# Nanobody side chains at a helix and strand site on a glutaredoxin domain

The site on this glutaredoxin domain-containing protein from saccharomyceta mixes charged, polar and hydrophobic side chains across helices, strands and loops. A binder has to cover the nonpolar parts while compensating the polar groups for the water it displaces. Here the binder is a 115-residue nanobody. All complexes are modelled, and all binding outcomes are predictions drawn from them rather than measurements.

Target sequence: MSDYNTKAKEIINSHQFVQFSANWCPDCVYANSVWSKFGVSDKVHVFDIGNLSKDEQAQWRDAFESVSKIRNLPTIFVNGKAWGTESELHKYESKGTLKDELSKIGLIN

Starting nanobody: QVQLQESGGGLVQAGGSLRLSCAVSGITSILGITYWYRQAPGKQRELVAIIFSAGDTFYADSAKGRFTISRDNTKNTVYLQMDNLKPEDTAVYYCNANGGRASYWGQGTQVTVSS

Backbone model:
């Protein structure tokens, strides 16, 4: 059997900004709307599993959780490391620091 | 200078086949993970297939059973064989290939499938 953990690691490291995502997940829709608002959707590589079979989705979710220690969708990776989920985006937005945090990771500017 | 060039697109009737190529030149390492994407007018870019550094593959459901991704390491070239093409496969196809410490994109190649 292919090692989904190894594949997940390679996907996570393939781009500066990677989002593990599913199109049926409202929190992923929210994250995508944040990228769109800041004009950076082209910079975030979205690996979306939402149209795969239930078995395939479960295998990817288990693998990404094993690698990141986070089960949440979305999980956002920056430079190969888990950076946050929609919870971090909401937190930064409510504190008024979202633009600053996105600038710190190089997503904007 | 690293260059990535997609080729092999064109006009084909439904049920036909095309083979796309993604050739990367100017690198000193073998290719790593390589993605094929496509984007139809007015739609978001979507994943089609992945070939990983070890040669394992992954296919989006739209591609399973019809498309095959492969790599020739001696030429630093990744292929997408597309069989049983349908009008909904009409899109610009883009390759994204990793080599060394960088990720490279091409300009895309147009695939048009007529009914």
């Amino acid at each position: 059997m292919s090692d989904y953990n190894t594949k997940a690691k390679e996907i996570i490291n393939s781009h500066q900004f990677v989002q593990f995502s599913a199109n049926w997940c409202p929190d992923c829709v929210y994250a995508n709307s944040v990228w769109s608002k800041f004009g950076v959707s082209d910079k975030v590589h979205v690996f979306d599993i939402g149209n795969l079979s239930k078995d395939e989705q479960a295998q990817w979710r288990d693998a990404f959780e094993s690698v990141s220690k986070i089960r949440n969708l979305p999980t956002i990776f920056v430079n190969g490391k888990a950076w946050g989920t929609e919870s971090e985006l909401h937190k930064y937005e409510s504190k008024g620091t979202l633009k600053d945090e996105l600038s710190k990771i190089g997503l904007i500017n | 200078q690293v260059q990535l060039q997609e080729s092999g697109g064109g006009l084909v009737q439904a049920g036909g086949s095309l083979r796309l190529s993604c050739a990367v030149s100017g690198i000193t390492s073998i290719l790593g993970i390589t993605y094929w994407y496509r984007q139809a007018p007015g739609k978001q870019r979507e994943l089609v297939a992945i070939i990983f550094s070890a040669g394992d593959t992954f296919y989006a459901d739209s591609a399973k059973g019809r498309f095959t991704i492969s790599r020739d390491n001696t030429k630093n070239t990744v292929y997408l064989q597309m069989d049983n093409l349908k009008p909904e496969d009409t899109a610009v196809y883009y390759c994204n290939a990793n080599g060394g410490r960088a990720s490279y994109w091409g300009q895309g190649t147009q695939v048009t499938v007529s009914s």

Numbering is sequential along each chain, not by an antibody scheme. Every change is to the nanobody, and each candidate is built from and compared with the reference, the best design so far.

## CDR1 and CDR2 against the helices

The first candidate has valine in place of both Phe52 and Phe58 in CDR2. We'd expect its binding to be much weaker than the starting design's. Phe52 lies against the target's Lys7, Glu10 and Ile11, whereas valine reaches only Lys7. At position 58, valine keeps the target's Leu52 and Trp60 but loses Glu56. New contacts elsewhere, with target Phe47 and Asn51, apparently cannot compensate.

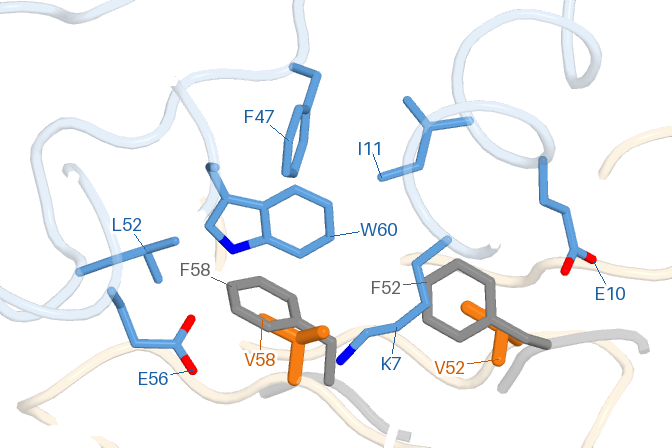
Valine in place of Phe52 and Phe58, with old side chains gray, new ones orange, and target residues including Lys7, Glu10 and Trp60 blue. In every panel, a dashed line is a polar contact in that particular model; the text follows the consensus of the predictions, so the two can differ.

Next come lysine in place of Ile33, in CDR1, and leucine in place of Phe58. Their predicted effect is to reduce binding sharply. Ile33 normally rests on the target's Glu10, Ile11 and Ser14, but this candidate cannot be placed reliably on the target. Burying a charge beside Ile11 may be costly, though the loss of the Phe58 ring could also contribute.

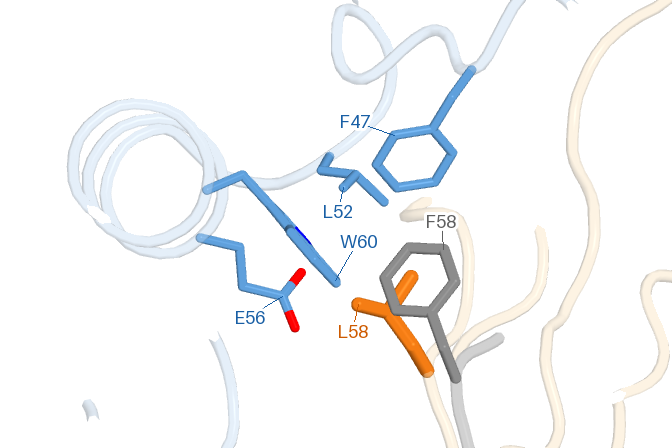
Leucine in place of Phe58, with target Phe47, Leu52, Glu56 and Trp60.

With valine in place of Phe52 alone, modelled binding is much weaker than the reference's. Valine touches the target's Lys7 and Glu10 but misses Ile11, and binder Ile33 loses its contact with Glu10. One change is thus enough for a large loss, suggesting that a small hydrophobic group cannot span this helix as the ring does.

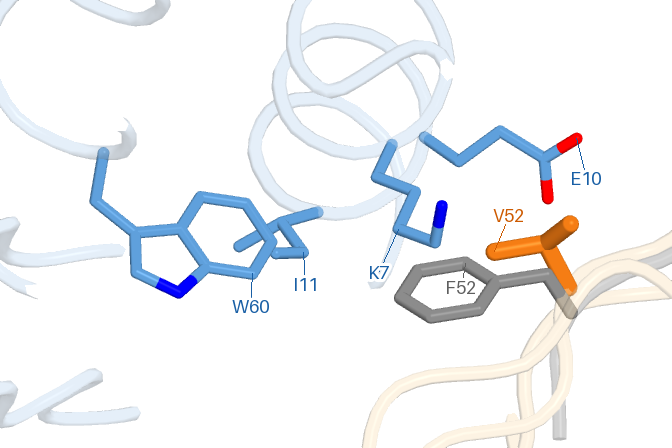
Valine in place of Phe52, with target Lys7, Glu10, Ile11 and Trp60.

For aspartate in place of Phe52, with glutamate in place of Asn96 in CDR3, we'd expect far weaker binding. The changes remove the ring and an amide that hydrogen-bonds to target His15, and no dependable complex emerges. Aspartate might be repelled by target Glu10, but its share of the loss is unknown.

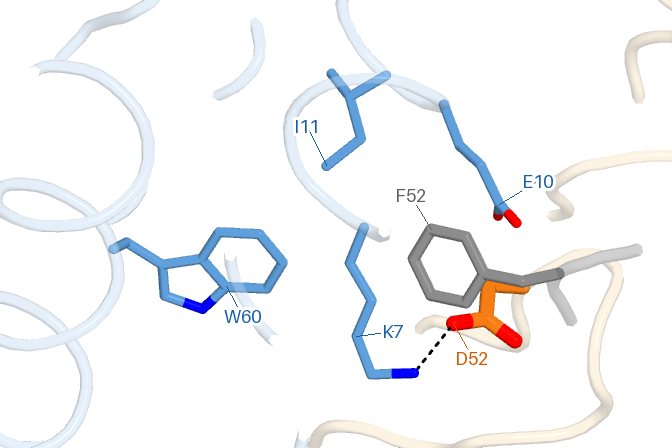
Aspartate in place of Phe52, with target Lys7, Glu10, Ile11 and Trp60.

## CDR3 and the residues flanking the CDR2 rings

Glycine in place of Ser103, in CDR3, is predicted to improve binding. Serine only grazes the target's Ser14 and His15, and glycine just brushes His15, while binder Asp61 gains a contact with target Ser53. These small differences hardly explain the gain; extra backbone freedom may help the loop settle. Gly103 is carried into the new reference.

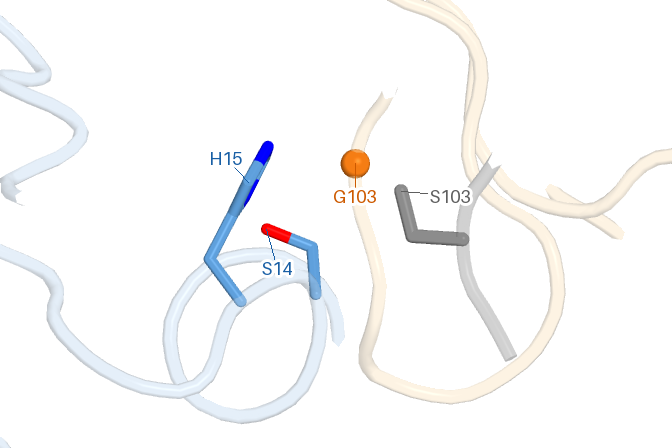
Glycine in place of Ser103, with target Ser14 and His15.

With proline in place of Ile50 and glutamine in place of Asp56, both in CDR2, computed binding is weaker. Proline gives up isoleucine's contact with target Phe47. Glutamine removes a like-charge approach to target Asp3, but reduces the salt bridge with target Lys7 to simple contact. Among other gains and losses, binder Lys64 loses its salt bridge to target Glu56. Either change could be responsible.

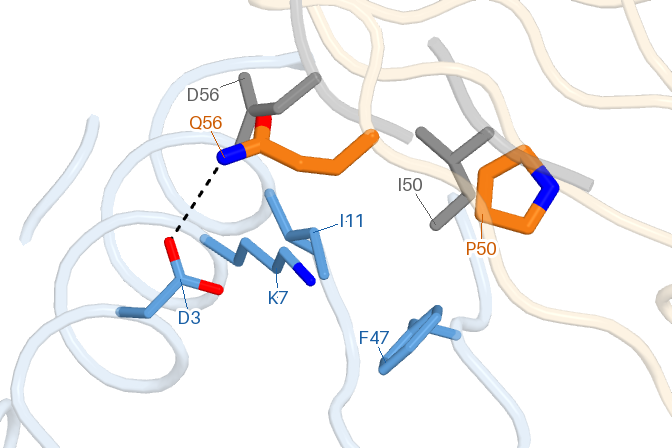
Proline in place of Ile50 and glutamine in place of Asp56, with target Asp3, Lys7, Ile11 and Phe47.

For asparagine in place of the binder's Ser53, in CDR2, and proline in place of Asn96, we'd expect weaker binding than the reference's. Asn53 preserves the backbone and side-chain hydrogen bonds to target Glu10 and adds packing there. Pro96 loses the hydrogen bond to target His15 and makes no lasting contact, so it is the likelier cause, although it is not tested alone.

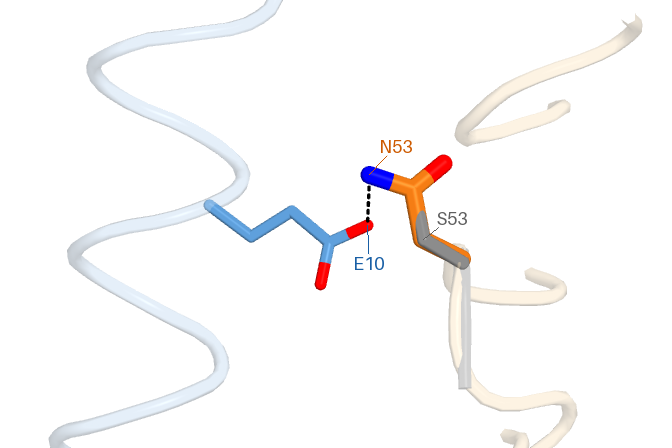
Asparagine in place of Ser53, with target Glu10.

Another candidate puts asparagine in place of Ile50 and isoleucine in place of Gly103. The predicted effect is a large drop in binding. In the reference, Ile50 meets target Phe47 and Gly103 skirts target His15; the candidate has no trustworthy bound arrangement. A polar amide against the phenyl ring and crowding in CDR3 are both plausible causes.

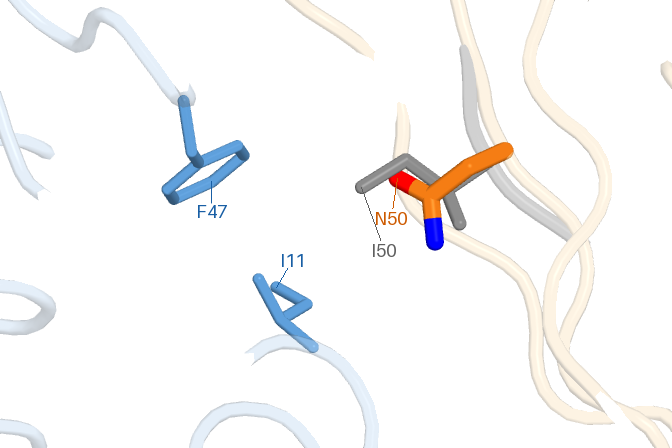
Asparagine in place of Ile50, overlaid on the reference pose, with target Ile11 and Phe47.

With valine in place of Asp56 and asparagine in place of Phe58, modelled binding is weaker. Valine touches target Lys7 but cannot form the salt bridge. Asn58 hydrogen-bonds to the target's Lys7 and Glu56 while abandoning Leu52 and Trp60. The new polar bonds seem not to repay the lost charge pairing and hydrophobic cover.

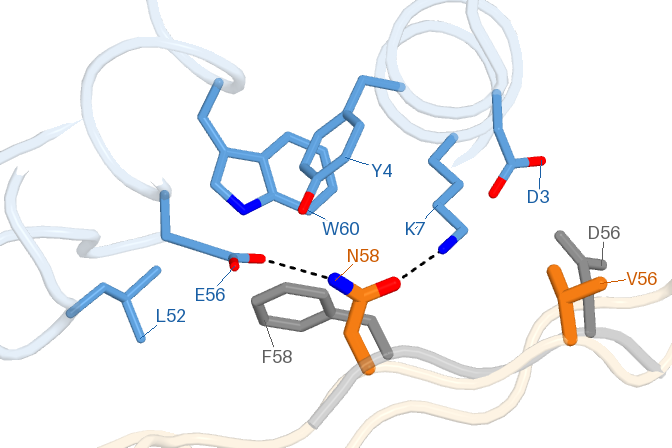
Valine in place of Asp56 and asparagine in place of Phe58, with target residues including Lys7, Leu52, Glu56 and Trp60.

## Along the target from Glu10 to His15

For leucine in place of Ile33, we'd expect binding on par with the reference's. Leucine keeps the target's Glu10 and Ile11 and loses only Ser14, so a similarly sized hydrocarbon appears to serve equally well. The reference retains isoleucine.

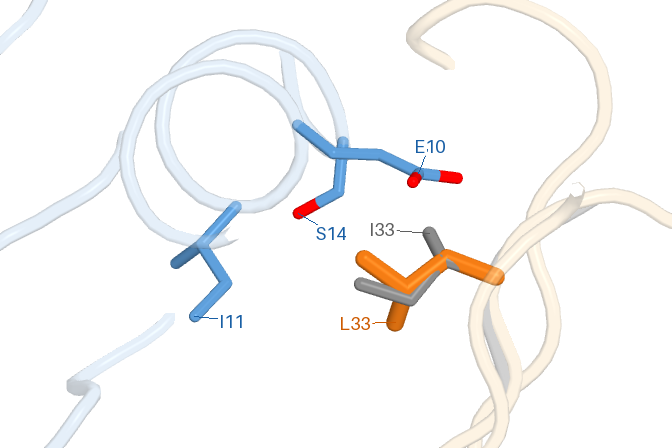
Leucine in place of Ile33, with target Glu10, Ile11 and Ser14.

Glutamine in place of Ile33 is predicted to reduce binding. It hydrogen-bonds to the target's Glu10, Ser14 and His15 but no longer covers Ile11. Binder Tyr35 also moves its hydrogen bond from Ser14 to target His45, which loses its bond to binder Tyr37. Glutamine's bonds may merely replace those made with water, leaving the lost packing uncompensated.

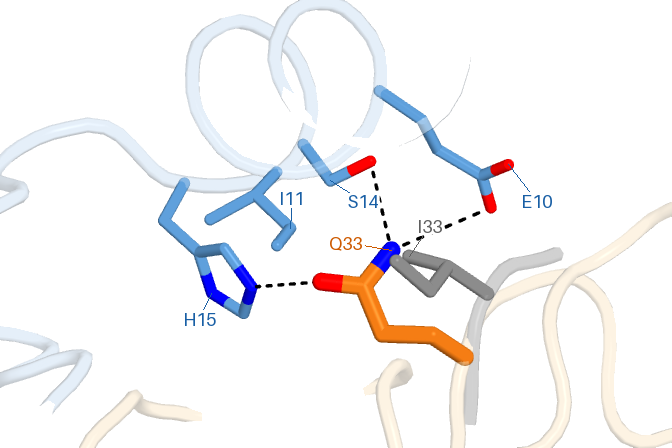
Glutamine in place of Ile33, with target Glu10, Ile11, Ser14 and His15.

With threonine in place of Ser53 and valine in place of Asn98, in CDR3, computed binding is stronger. Threonine preserves the hydrogen bonds to target Glu10. Valine stays against target Ser14 without asparagine's bond to its backbone, and binder Asp56 loses its salt bridge to target Lys7. The contacts do not explain the improvement, though beta-branched side chains might steady the loops. Both changes join the reference.

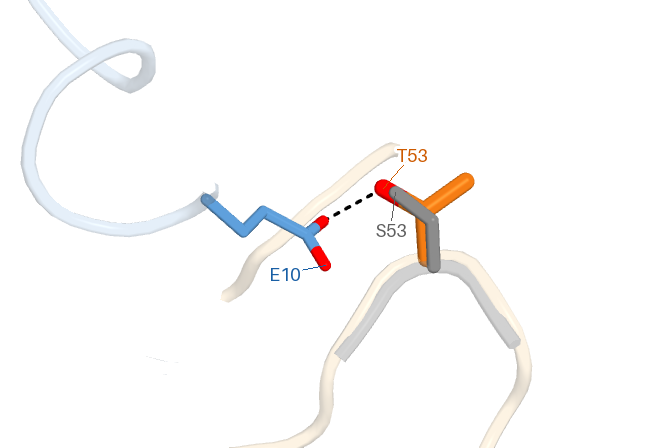
Threonine in place of Ser53, with target Glu10.

For tryptophan in place of Tyr35, in CDR1, we'd expect about the same binding. The larger ring keeps the target's His15 and His45 and adds packing on Ile11 and Ser14, but forfeits the hydrogen bond to Ser14. These effects may cancel, and Tyr35 stays.

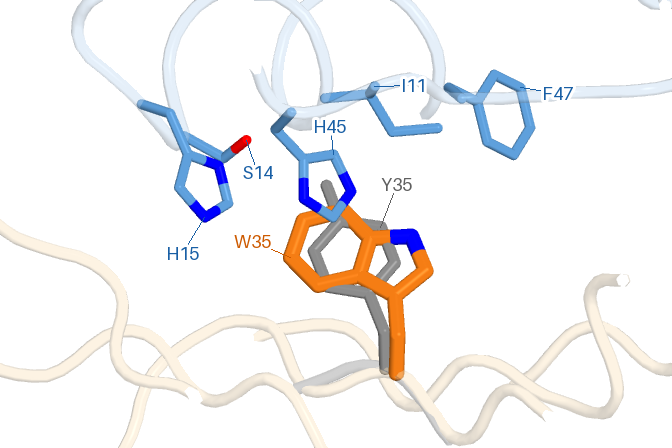
Tryptophan in place of Tyr35, with target Ile11, Ser14, His15, His45 and Phe47.

## The helical face around target Lys7 and Trp60

Tryptophan in place of Phe58, together with valine in place of Gly99 in CDR3, is predicted to improve binding. Tryptophan retains the target's Leu52, Glu56 and Trp60, extends to Tyr4 and Lys7, and hydrogen-bonds to Tyr4. Elsewhere, binder Tyr35 shifts toward target His45 and Phe47, binder Ile33 leaves target Ser14, and binder Arg45 gains a backbone hydrogen bond with target Asn51. Position 99 has no persistent target contact before or after, so the indole is the likelier contributor, but valine could act through loop shape. Both changes are carried forward.

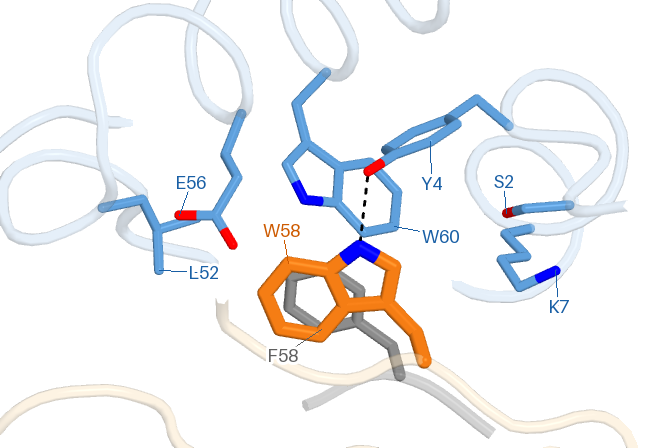
Tryptophan in place of Phe58, with target residues including Tyr4, Lys7, Leu52, Glu56 and Trp60.

With arginine in place of Ile33, modelled binding is far weaker than the new reference's. Isoleucine sits against the target's Glu10 and Ile11, while the arginine candidate yields no reliable complex. Although Glu10 offers an opposite charge, a long cationic side chain probably fits poorly in this partly nonpolar space.

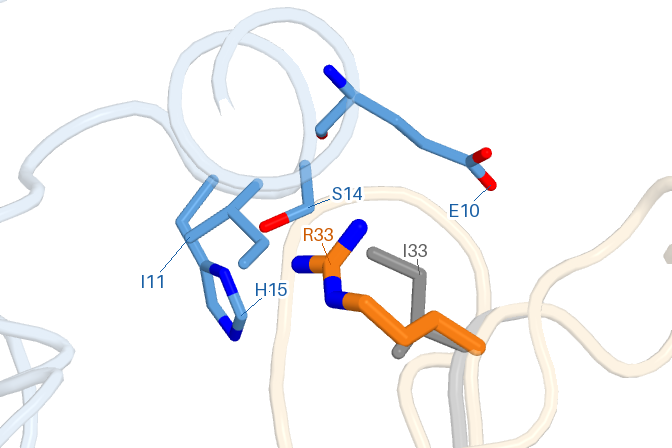
Arginine in place of Ile33, overlaid on the reference pose, with target Glu10, Ile11, Ser14 and His15.

For arginine in place of both Ile33 and Phe52, we'd expect much weaker binding. Both original residues cover target Ile11, and the candidate's placement is too uncertain to assign contacts. Two neighboring positive charges near target Lys7 could add repulsion to the loss of hydrophobic cover.

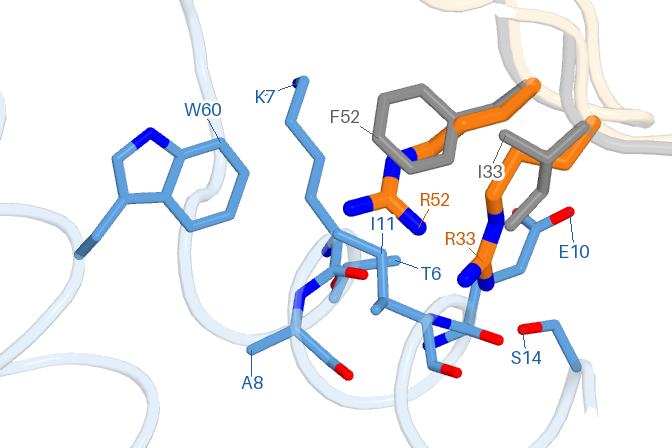
Arginine in place of Ile33 and Phe52, overlaid on the reference pose, with target residues including Lys7, Glu10 and Ile11.

Phenylalanine in place of Tyr59, in CDR2, does essentially nothing to predicted binding. Either ring makes only glancing contact with target Glu56, so the hydroxyl seems dispensable. Binder Val98 loses contact with target Ser14 at no evident cost. The reference is unchanged.

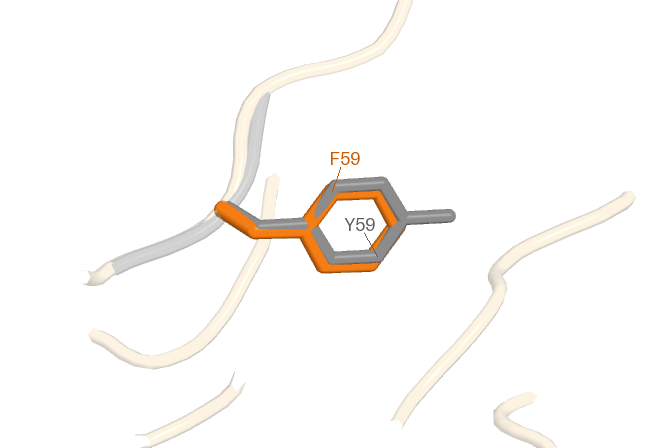
Phenylalanine in place of Tyr59, with no target residue near enough to draw.

## The whole interface

The best design carries Thr53, Trp58, Val98, Val99 and Gly103. Its interface is modelled with confidence, and its predicted binding is far stronger than the starting nanobody's.

Final nanobody: QVQLQESGGGLVQAGGSLRLSCAVSGITSILGITYWYRQAPGKQRELVAIIFTAGDTWYADSAKGRFTISRDNTKNTVYLQMDNLKPEDTAVYYCNAVVGRAGYWGQGTQVTVSS

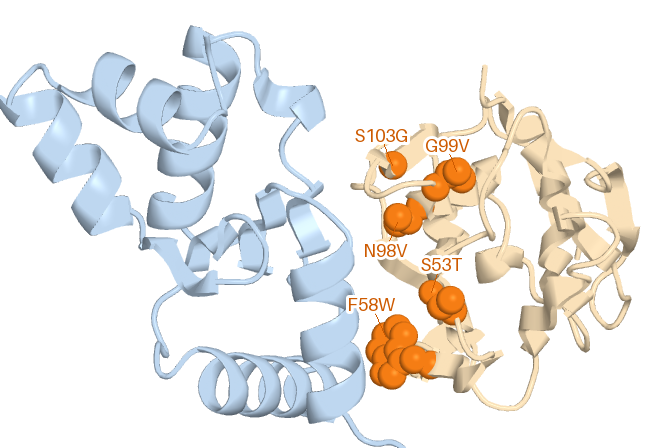
The final complex, with the target pale blue, the binder pale orange, and side chains that differ from the start as orange spheres.

The predictions favor hydrophobic cover over the target helix bearing Lys7, Glu10 and Ile11, supplied by phenylalanine at binder position 52 and isoleucine or leucine at 33. They also favor a large aromatic at 58, facing target Tyr4, Leu52 and Trp60, although that evidence comes only from paired changes. Tyrosine and tryptophan serve about equally at 35.

Around this core, the predictions favor glycine at binder position 103. Paired changes more tentatively support threonine at 53, bonded to target Glu10, valines at 98 and 99, and retaining Ile50, Asp56 and Asn96. They argue against shrinking Phe52, placing a polar or charged residue at 33 and, less certainly, introducing charge at 52 or proline at 50 or 96. On this surface, the models favor hydrogen bonds that accompany hydrophobic packing over those gained at its expense.